Student: The target is a dinitrogenase iron-molybdenum cofactor biosynthesis protein: MKIAFATEENKGIESMLAYHFGRCPYYVFVDVRGTEVKSTETKENPFFNSHEPGVAPKFIANEKAEIIIAGGMGPRAIEWFKNLGVKAITTRPRKIKDILQDYFDGNL

The starting design is an antibody Fv: VH: EVQLVQSGAEVKKPGSSVKVSCKASGYNIKSQSLHWVRQAPGQSLEWIGYIMPSLGNLDYNQKFKNRATLTVDNPTNTAYMELSSLRSEDTAFYYCVNSPFGLYYWGQGTLVTVSS VL: DIQLTQSPSTLSASVGDRVTITCRASESVRGIFNNALTWFQQKPGKAPKLLMYAASNLASGVPSRFSGSGSGTEFTLTISSLQPDDFATYYCQQYRSRPWSFGQGTKVEVK

Co-folded model of the target and the binder:
């Protein structure tokens, strides 16, 4: 399973979660199996300055993410993710390793 | 700014049901977990359960299983907690709480009083 | 189920005192990346307020005189120099295992 995080930093799982899914400098993609992190990959957000609808959600879906996590996203973005088959989660910005712990515990 | 606004205080008779509402603003309720906790006057807190619509998660404290029902109405951005077969021991402040890691944004609380 | 026991149940203190509150868990709340333990503050007639999460992380807007430490089954909340605003009841809470559970509380009151 692959989880995408909108992040403020390029520090892998030590990165801070970004406040907005589409106005973030990076996405960190985490491949998980059960409670194990298999791999991480960071990509710069190619749409940081774009206002075109759906480009960031499509990018995330094209990376095969099943879940997108950010500090915030609007109702239009949530609808885009729903239509693309990506589960959208917002949570308080913190290090993504702490968010991963909550995910593994079934508390997210 | 995130806010959780709950319905007003209720007085109920034993054996009846109560349904407490929790309207969210500043975020989309289906994208975050929402927890319900209660606090009897002068007592500690007790976790009732939670709902996370985007992940399809719903779980209850076994103590409240079969009496508590948690739902979300996405169009109104509102969550509900219904507690049935009320007893005097159910007299408490009921809180909705948004946060996956320790109950961060709290509603103002709803006093439910159960008396004959 | 994980039970949390706080000590002391009541604490009398003066402004300026160092205050330490202990929370003991019946089972480890340690995870892969953190300890799933929260501290919150509650004043009469108010909803609880988050102070610390993951045992040692200070919540946004909480004064730096609050700190948390511990791992596994034993945790402490410390107020380095008690202020008038700090007279309240303090709770620990675990979110490692459902049902989520709370300590019985520690009331910090004026000496």
């Amino acid at each position: 399973m692959k989880i995408a995080f909108a992040t403020e930093e390029n520090k892998g799982i030590e990165s801070m979660l970004a406040y907005h899914f589409g106005r973030c400098p990076y996405y960190v993609f985490v491949d998980v199996r059960g409670t194990e992190v298999k791999s991480t990959e960071t990509k710069e957000n190619p749409f940081f300055n774009s206002h075109e609808p759906g480009v960031a959600p499509k990018f995330i879906a094209n990376e095969k993410a099943e879940i997108i996590i950010a500090g915030g996203m609007g109702p239009r973005a949530i609808e885009w993710f729903k239509n693309l088959g990506v589960k959208a989660i917002t949570t308080r910005p913190r290090k993504i390793k702490d968010i991963l712990q909550d995910y593994f515990d079934g508390n997210l | 700014e995130v806010q959780l606004v709950q319905s007003g205080a209720e007085v109920k008779k034993p054996g009846s049901s109560v349904k407490v509402s929790c309207k969210a603003s500043g975020y989309n309720i289906k994208s975050q977990s929402l927890h319900w906790v209660r606090q009897a006057p002068g007592q500690s807190l007790e976790w009732i359960g939670y709902i996370m619509p985007s992940l399809g998660n719903l779980d209850y404290n076994q103590k409240f299983k079969n009496r508590a029902t948690l739902t979300v109405d996405n169009p109104t951005n509102t969550a509900y907690m219904e507690l049935s077969s009320l007893r005097s021991e159910d007299t408490a402040f009921y809180y909705c709480v948004n946060s996956p890691f320790g109950l961060y944004y709290w509603g103002q609380g709803t006093l439910v009083t159960v008396s004959s | 189920d994980i039970q949390l026991t706080q000590s002391p149940s009541t604490l009398s203190a003066s402004v300026g005192d160092r205050v330490t509150i202990t929370c003991r868990a019946s089972e480890s709340v340690r995870g892969i990346f953190n300890n799933a333990l929260t501290w919150f503050q509650q004043k009469p007639g108010k909803a609880p307020k988050l102070l610390m999460y993951a045992a040692s992380n200070l919540a946004s807007g909480v004064p730096s005189r609050f700190s948390g430490s511990g791992s596994g089954t034993e945790f402490t909340l410390t107020i380095s120099s008690l202020q008038p605003d700090d007279f309240a009841t303090y709770y620990c809470q675990q979110y490692r295992s459902r049902p989520w559970s709370f300590g019985q509380g520690t009331k910090v009151e004026v000496k």

How does it sit?

Tutor: Every structure and binding outcome here is a prediction from a modeled interface, not a measurement. Binder residues carry HC or LC for heavy or light chain, numbered sequentially along each; unprefixed residues are the target's.

The first two HC loops lie against the strand from Ala88 to Thr90, and the third reaches Arg92, Arg94 and Asp102. The first LC loop meets the helix around Gln101, and the third holds Asp105 through Asn107.

Student: What about swapping HC Gln32, which hydrogen-bonds to Thr90 and rests against it, to Glu?

Tutor: This design outperforms the start in silico and becomes the template, the base for further swaps. Glu keeps both contacts, while HC Pro100 settles against Thr91 and Arg92. The benefit may be indirect, since the local contacts don't explain it.

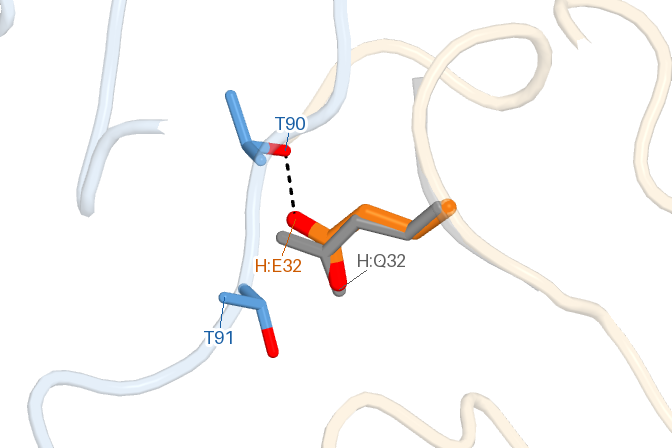
HC Gln32 to Glu beside Thr90 and Thr91, with the old side chain gray, the new one orange and target residues blue. Throughout, dashed lines are the polar contacts of just the one model drawn; only those that persist from model to model count as bonds in the text.

Student: LC Asn34 hydrogen-bonds to Asp98 and Gln101. What does His do there?

Tutor: It gives a better predicted binder and is carried forward. His preserves those bonds and also packs against both residues, so its ring probably covers the helix more fully.

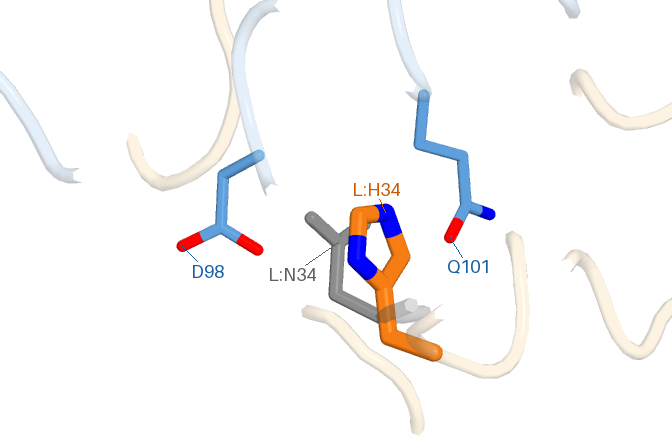
LC Asn34 to His, with Asp98 and Gln101.

Student: And HC Met52, which lies against Ile89, to Ser?

Tutor: That underperforms badly in silico, so Met stays. Ser bonds to the Leu108 backbone instead, and the binder shifts. A small polar group seems a poor substitute for hydrophobic contact with Ile89.

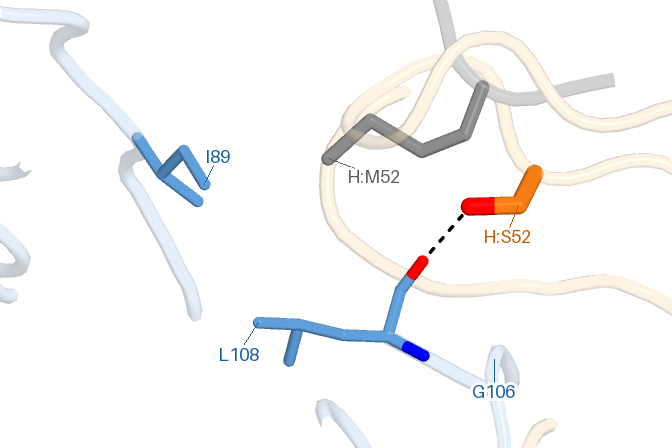
HC Met52 to Ser, with Ile89, Gly106 and Leu108.

Student: Suppose we pair HC Pro100 to Asp with LC Arg96 to Asn. The proline grazes Arg94 and Asp102, and the arginine forms a salt bridge with Asp105.

Tutor: Predicted binding is far poorer, and neither is kept. The new Asp bonds to Thr91 and forms salt bridges with Arg92 and Arg94, but Asn only brushes Gln101 and Asp105. Losing the Asp105 bridge or proline's rigidity could outweigh those gains; the pair can't tell us which.

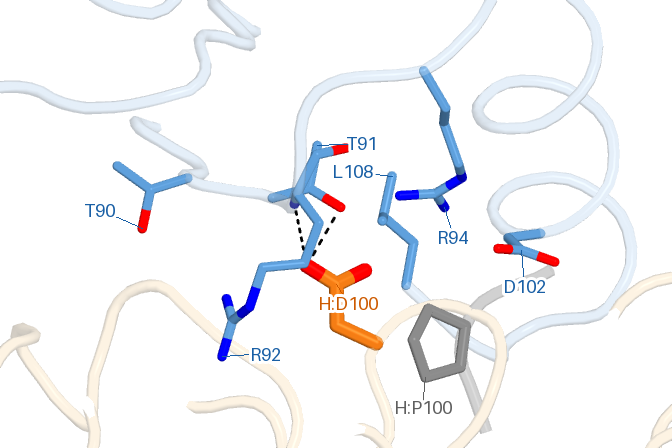
HC Pro100 to Asp, with Thr91, Arg92, Arg94 and Asp102.

Student: How about LC Gly31 to Arg with LC Tyr95 to Asp? The glycine hardly reaches Gln101, while the tyrosine leans on Asn107.

Tutor: The design falls far below the template in silico and is dropped. It has no reliable modeled placement, so there are no new contacts to interpret.

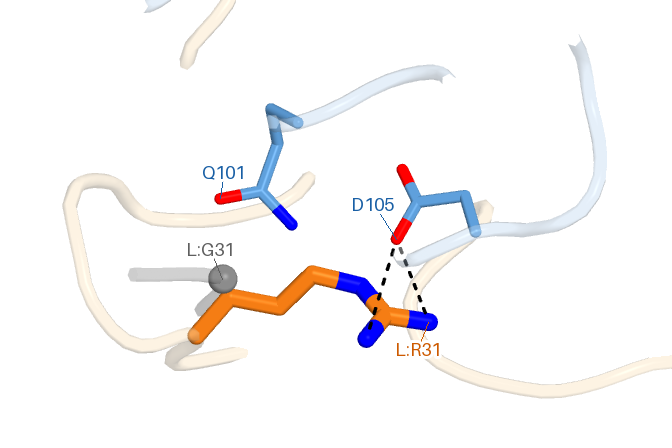
LC Gly31 to Arg, with Gln101 and Asp105.

Student: And LC Tyr95 to Asp alone, replacing that ring against Asn107?

Tutor: It is also a much poorer predicted binder, so Tyr remains. Asp touches and hydrogen-bonds to Asn107, but LC His34 loses its hold on Asp98. Negative charge may be unwelcome near this acidic stretch of the target.

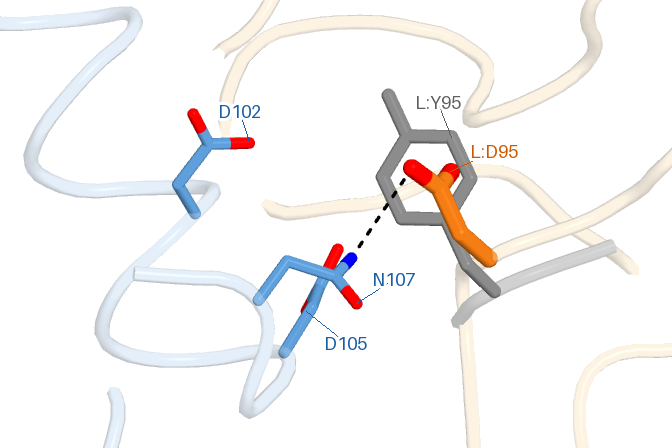
LC Tyr95 to Asp, with Asp102, Asp105 and Asn107.

Student: Consider HC Phe101 to Gly with LC Phe33 to Tyr. The first skims Asp102; the second packs against Ile13, Lys97 and Gln101, its backbone bonding to Gln101.

Tutor: Together they outperform the template in silico, and both join it. Tyr retains the old ring's contacts. The Gly backbone bonds to Arg92, and that of HC Pro100 to Thr91 and Arg92. Shedding a bulky, little-used ring may let this loop approach, though neither swap can be credited separately.

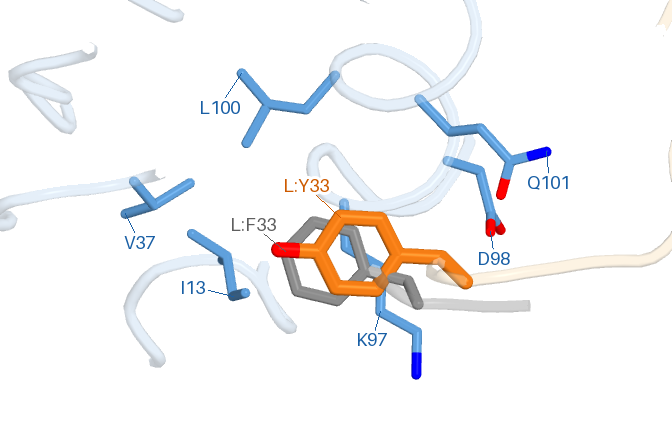
LC Phe33 to Tyr, with Ile13, Lys97 and Gln101.

Student: HC Ser54 hydrogen-bonds to the Ala88 backbone. What if it becomes Asp?

Tutor: The design underperforms in silico, leaving Ser in place. Asp makes only glancing contact with Lys87, Ala88 and Ile89. The bond is gone, plausibly because a carboxylate cannot donate one as a hydroxyl can.

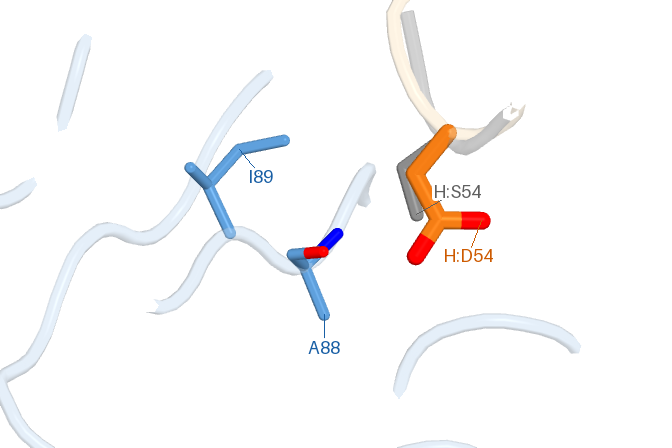
HC Ser54 to Asp, with Ala88 and Ile89.

Student: LC Trp100 rests on Asn107 and hydrogen-bonds to it. How does His compare?

Tutor: Predicted binding is about level, and the template stands. His keeps the bond without the packing, and LC Arg98 loses its own bond to Asn107. Neither lost contact appears essential.

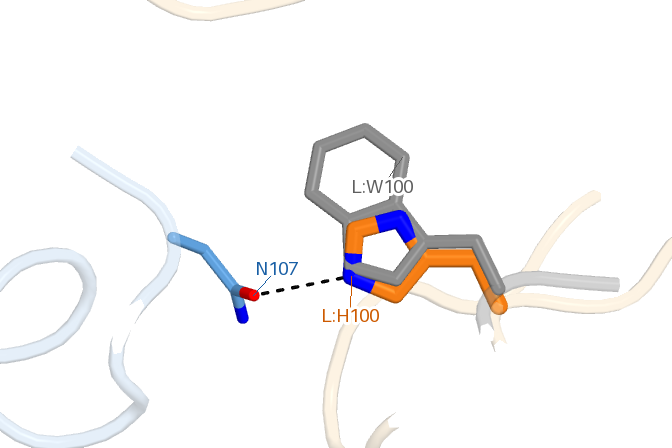
LC Trp100 to His, with Asn107.

Student: What of HC Ser54 to Val plus LC Tyr33 to Ile? That changes both the hydroxyl bonding to Ala88 and the ring against Ile13, Lys97 and Gln101.

Tutor: This is a far poorer predicted binder, and both swaps are discarded. Val touches Lys87 and Ile89 but lacks the Ala88 bond. The new Ile meets Lys97, Asp98 and Gln101 but misses Ile13. Either loss could contribute.

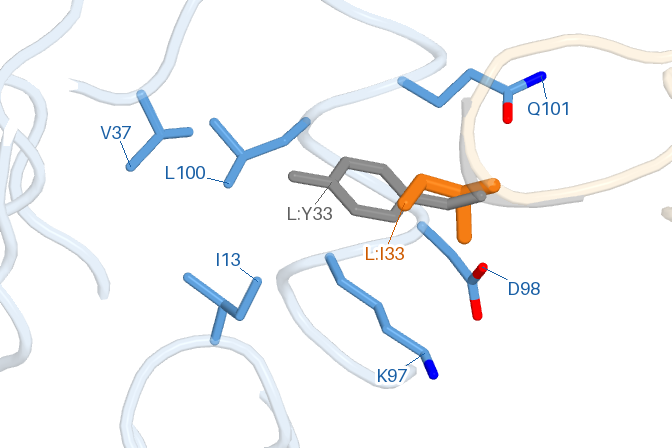
LC Tyr33 to Ile, with Ile13, Lys97, Asp98 and Gln101.

Student: HC Leu55 sits against Ile89. What happens with Met?

Tutor: It roughly ties in silico, so Leu stays. Met keeps Ile89 and also reaches Ile67 and Lys87, suggesting that either hydrophobic side chain suffices and extra reach adds little.

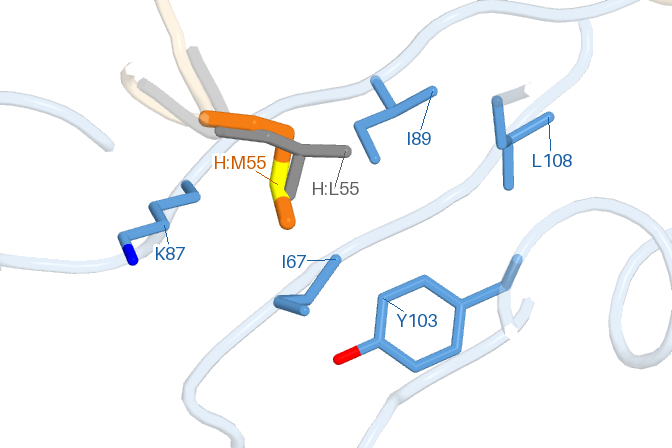
HC Leu55 to Met, with Ile67, Lys87 and Ile89.

Student: And LC Gly31, just brushing Gln101, to Ala?

Tutor: That underperforms by a wide margin in silico and isn't adopted. Ala packs against Gln101, but LC Ile32 stops doing so, and HC Pro100 loses its backbone bonds to Thr91 and Arg92. Glycine's size or flexibility may help both chains seat together.

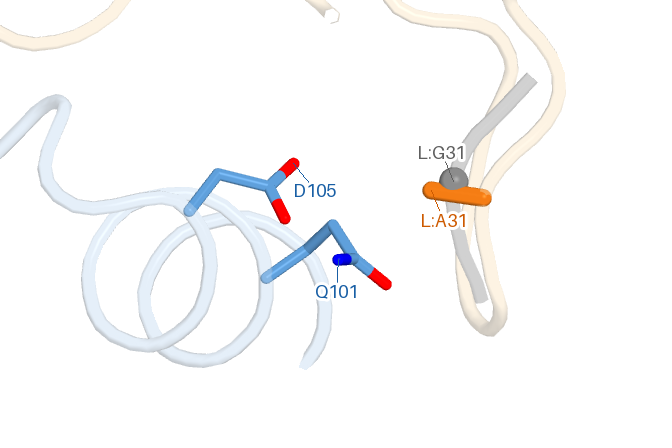
LC Gly31 to Ala, with Gln101 and Asp105.

Student: What if LC Tyr33, lying against Ile13, Lys97 and Gln101, goes to Thr?

Tutor: Predicted binding is much poorer, so Tyr is retained. Thr touches Lys97 and bonds to Asp98 and Gln101, but loses Ile13. The binder shifts, and HC Ser31 gives up its bonds to Ala88 and Thr90. An aromatic ring probably anchors this loop in a way shorter side chains cannot.

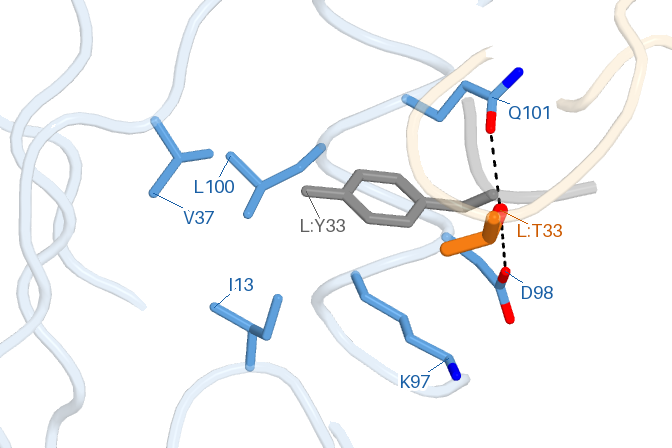
LC Tyr33 to Thr, with Ile13, Lys97, Asp98 and Gln101.

Student: How about LC Trp100 to Leu, given the ring's bond and packing with Asn107?

Tutor: The design performs about equally in silico, and the template is unchanged. Leu scarcely meets Asn107. Together with the His result, this suggests the large ring is dispensable.

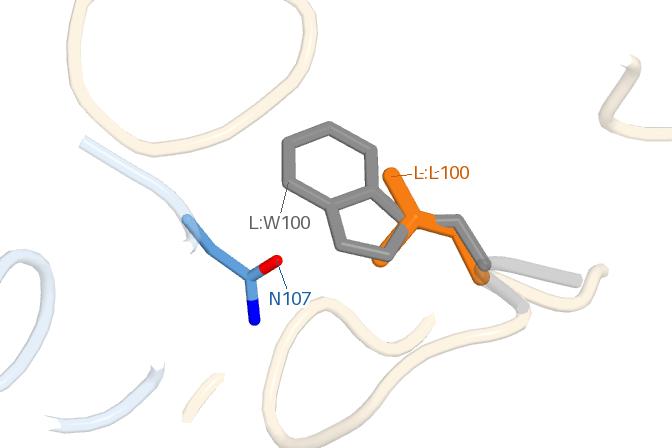
LC Trp100 to Leu, with Asn107.

Student: And swapping HC Leu55, on Ile89, to Glu?

Tutor: It makes a poorer predicted binder and is set aside. Glu still touches Ile89, but bonds from HC Ser31 to Ala88 and LC Arg98 to Asn107 disappear. Since Met is tolerated, the likely cost is placing charge against a hydrophobic patch.

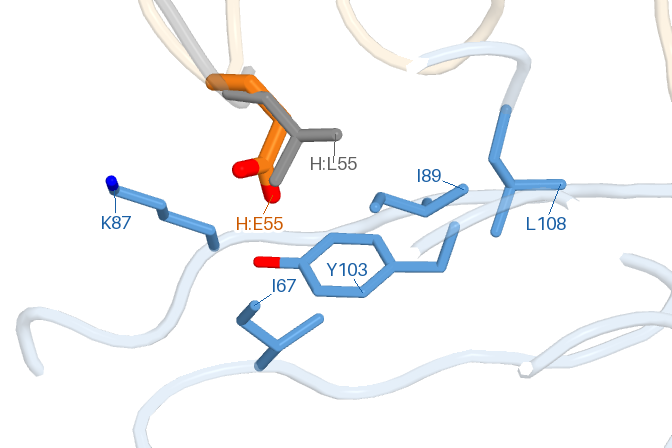
HC Leu55 to Glu, with Ile67, Lys87 and Ile89.

Student: Take LC Gly31 to Asn with LC Tyr53 to Leu. The glycine grazes Gln101, and the tyrosine, a framework residue, lies against Arg92.

Tutor: The pair underperforms heavily in silico and is not kept. No dependable bound arrangement emerges, so contacts can't explain it. The Ala result casts suspicion on replacing glycine, but losing the tyrosine may matter too.

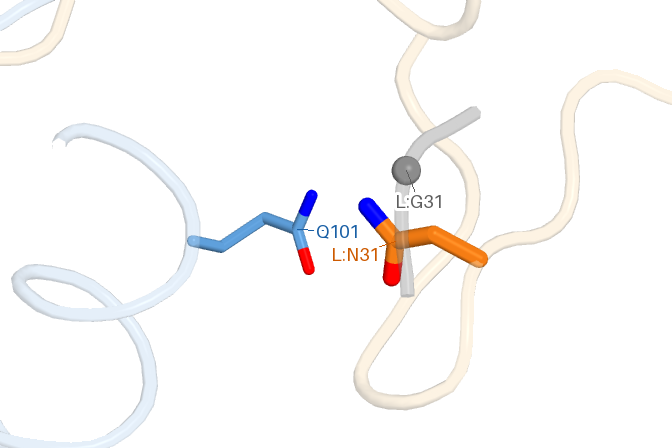
LC Gly31 to Asn, with Gln101.

Student: Which design is best overall?

Tutor: The one combining HC Gln32 to Glu, HC Phe101 to Gly, LC Phe33 to Tyr and LC Asn34 to His, a far better predicted binder than the start, with a confidently modeled interface: VH: EVQLVQSGAEVKKPGSSVKVSCKASGYNIKSESLHWVRQAPGQSLEWIGYIMPSLGNLDYNQKFKNRATLTVDNPTNTAYMELSSLRSEDTAFYYCVNSPGGLYYWGQGTLVTVSS VL: DIQLTQSPSTLSASVGDRVTITCRASESVRGIYHNALTWFQQKPGKAPKLLMYAASNLASGVPSRFSGSGSGTEFTLTISSLQPDDFATYYCQQYRSRPWSFGQGTKVEVK

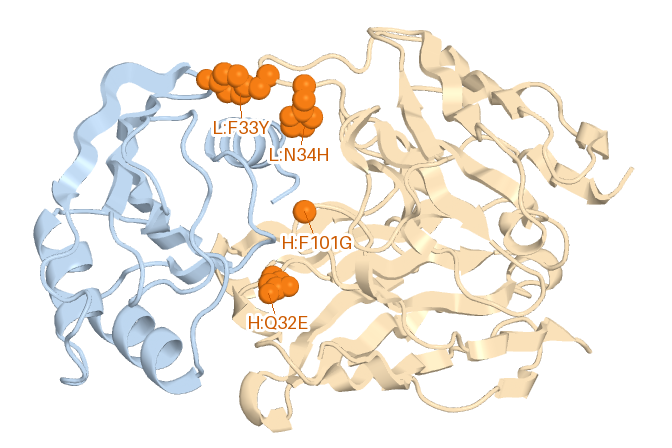
The final complex, with the target pale blue, the binder pale orange and side chains that differ from the start as orange spheres.

Student: So what does this target want?

Tutor: Along the strand, the predictions favor hydrophobic side chains at HC 52 and 55 against Ile89, Ser at HC 54 bonding to Ala88, and Glu at HC 32 beside Thr90. On the helix, they favor an aromatic ring at LC 33 that also reaches Ile13, His at LC 34 against Asp98 and Gln101, and Gly at LC 31. Near Asn107, Tyr is preferred to Asp at LC 95, while LC 100 accepts Trp, His or Leu.

HC Pro100 and HC Gly101 bonding to Arg92, and LC Arg96 pairing with Asp105, also look worth keeping, though only paired swaps support them. Avoid acidic residues at HC 54, HC 55 and LC 95, and avoid trading the packing at HC 52 or LC 33 for small polar groups, whose new hydrogen bonds come with much poorer predicted binding.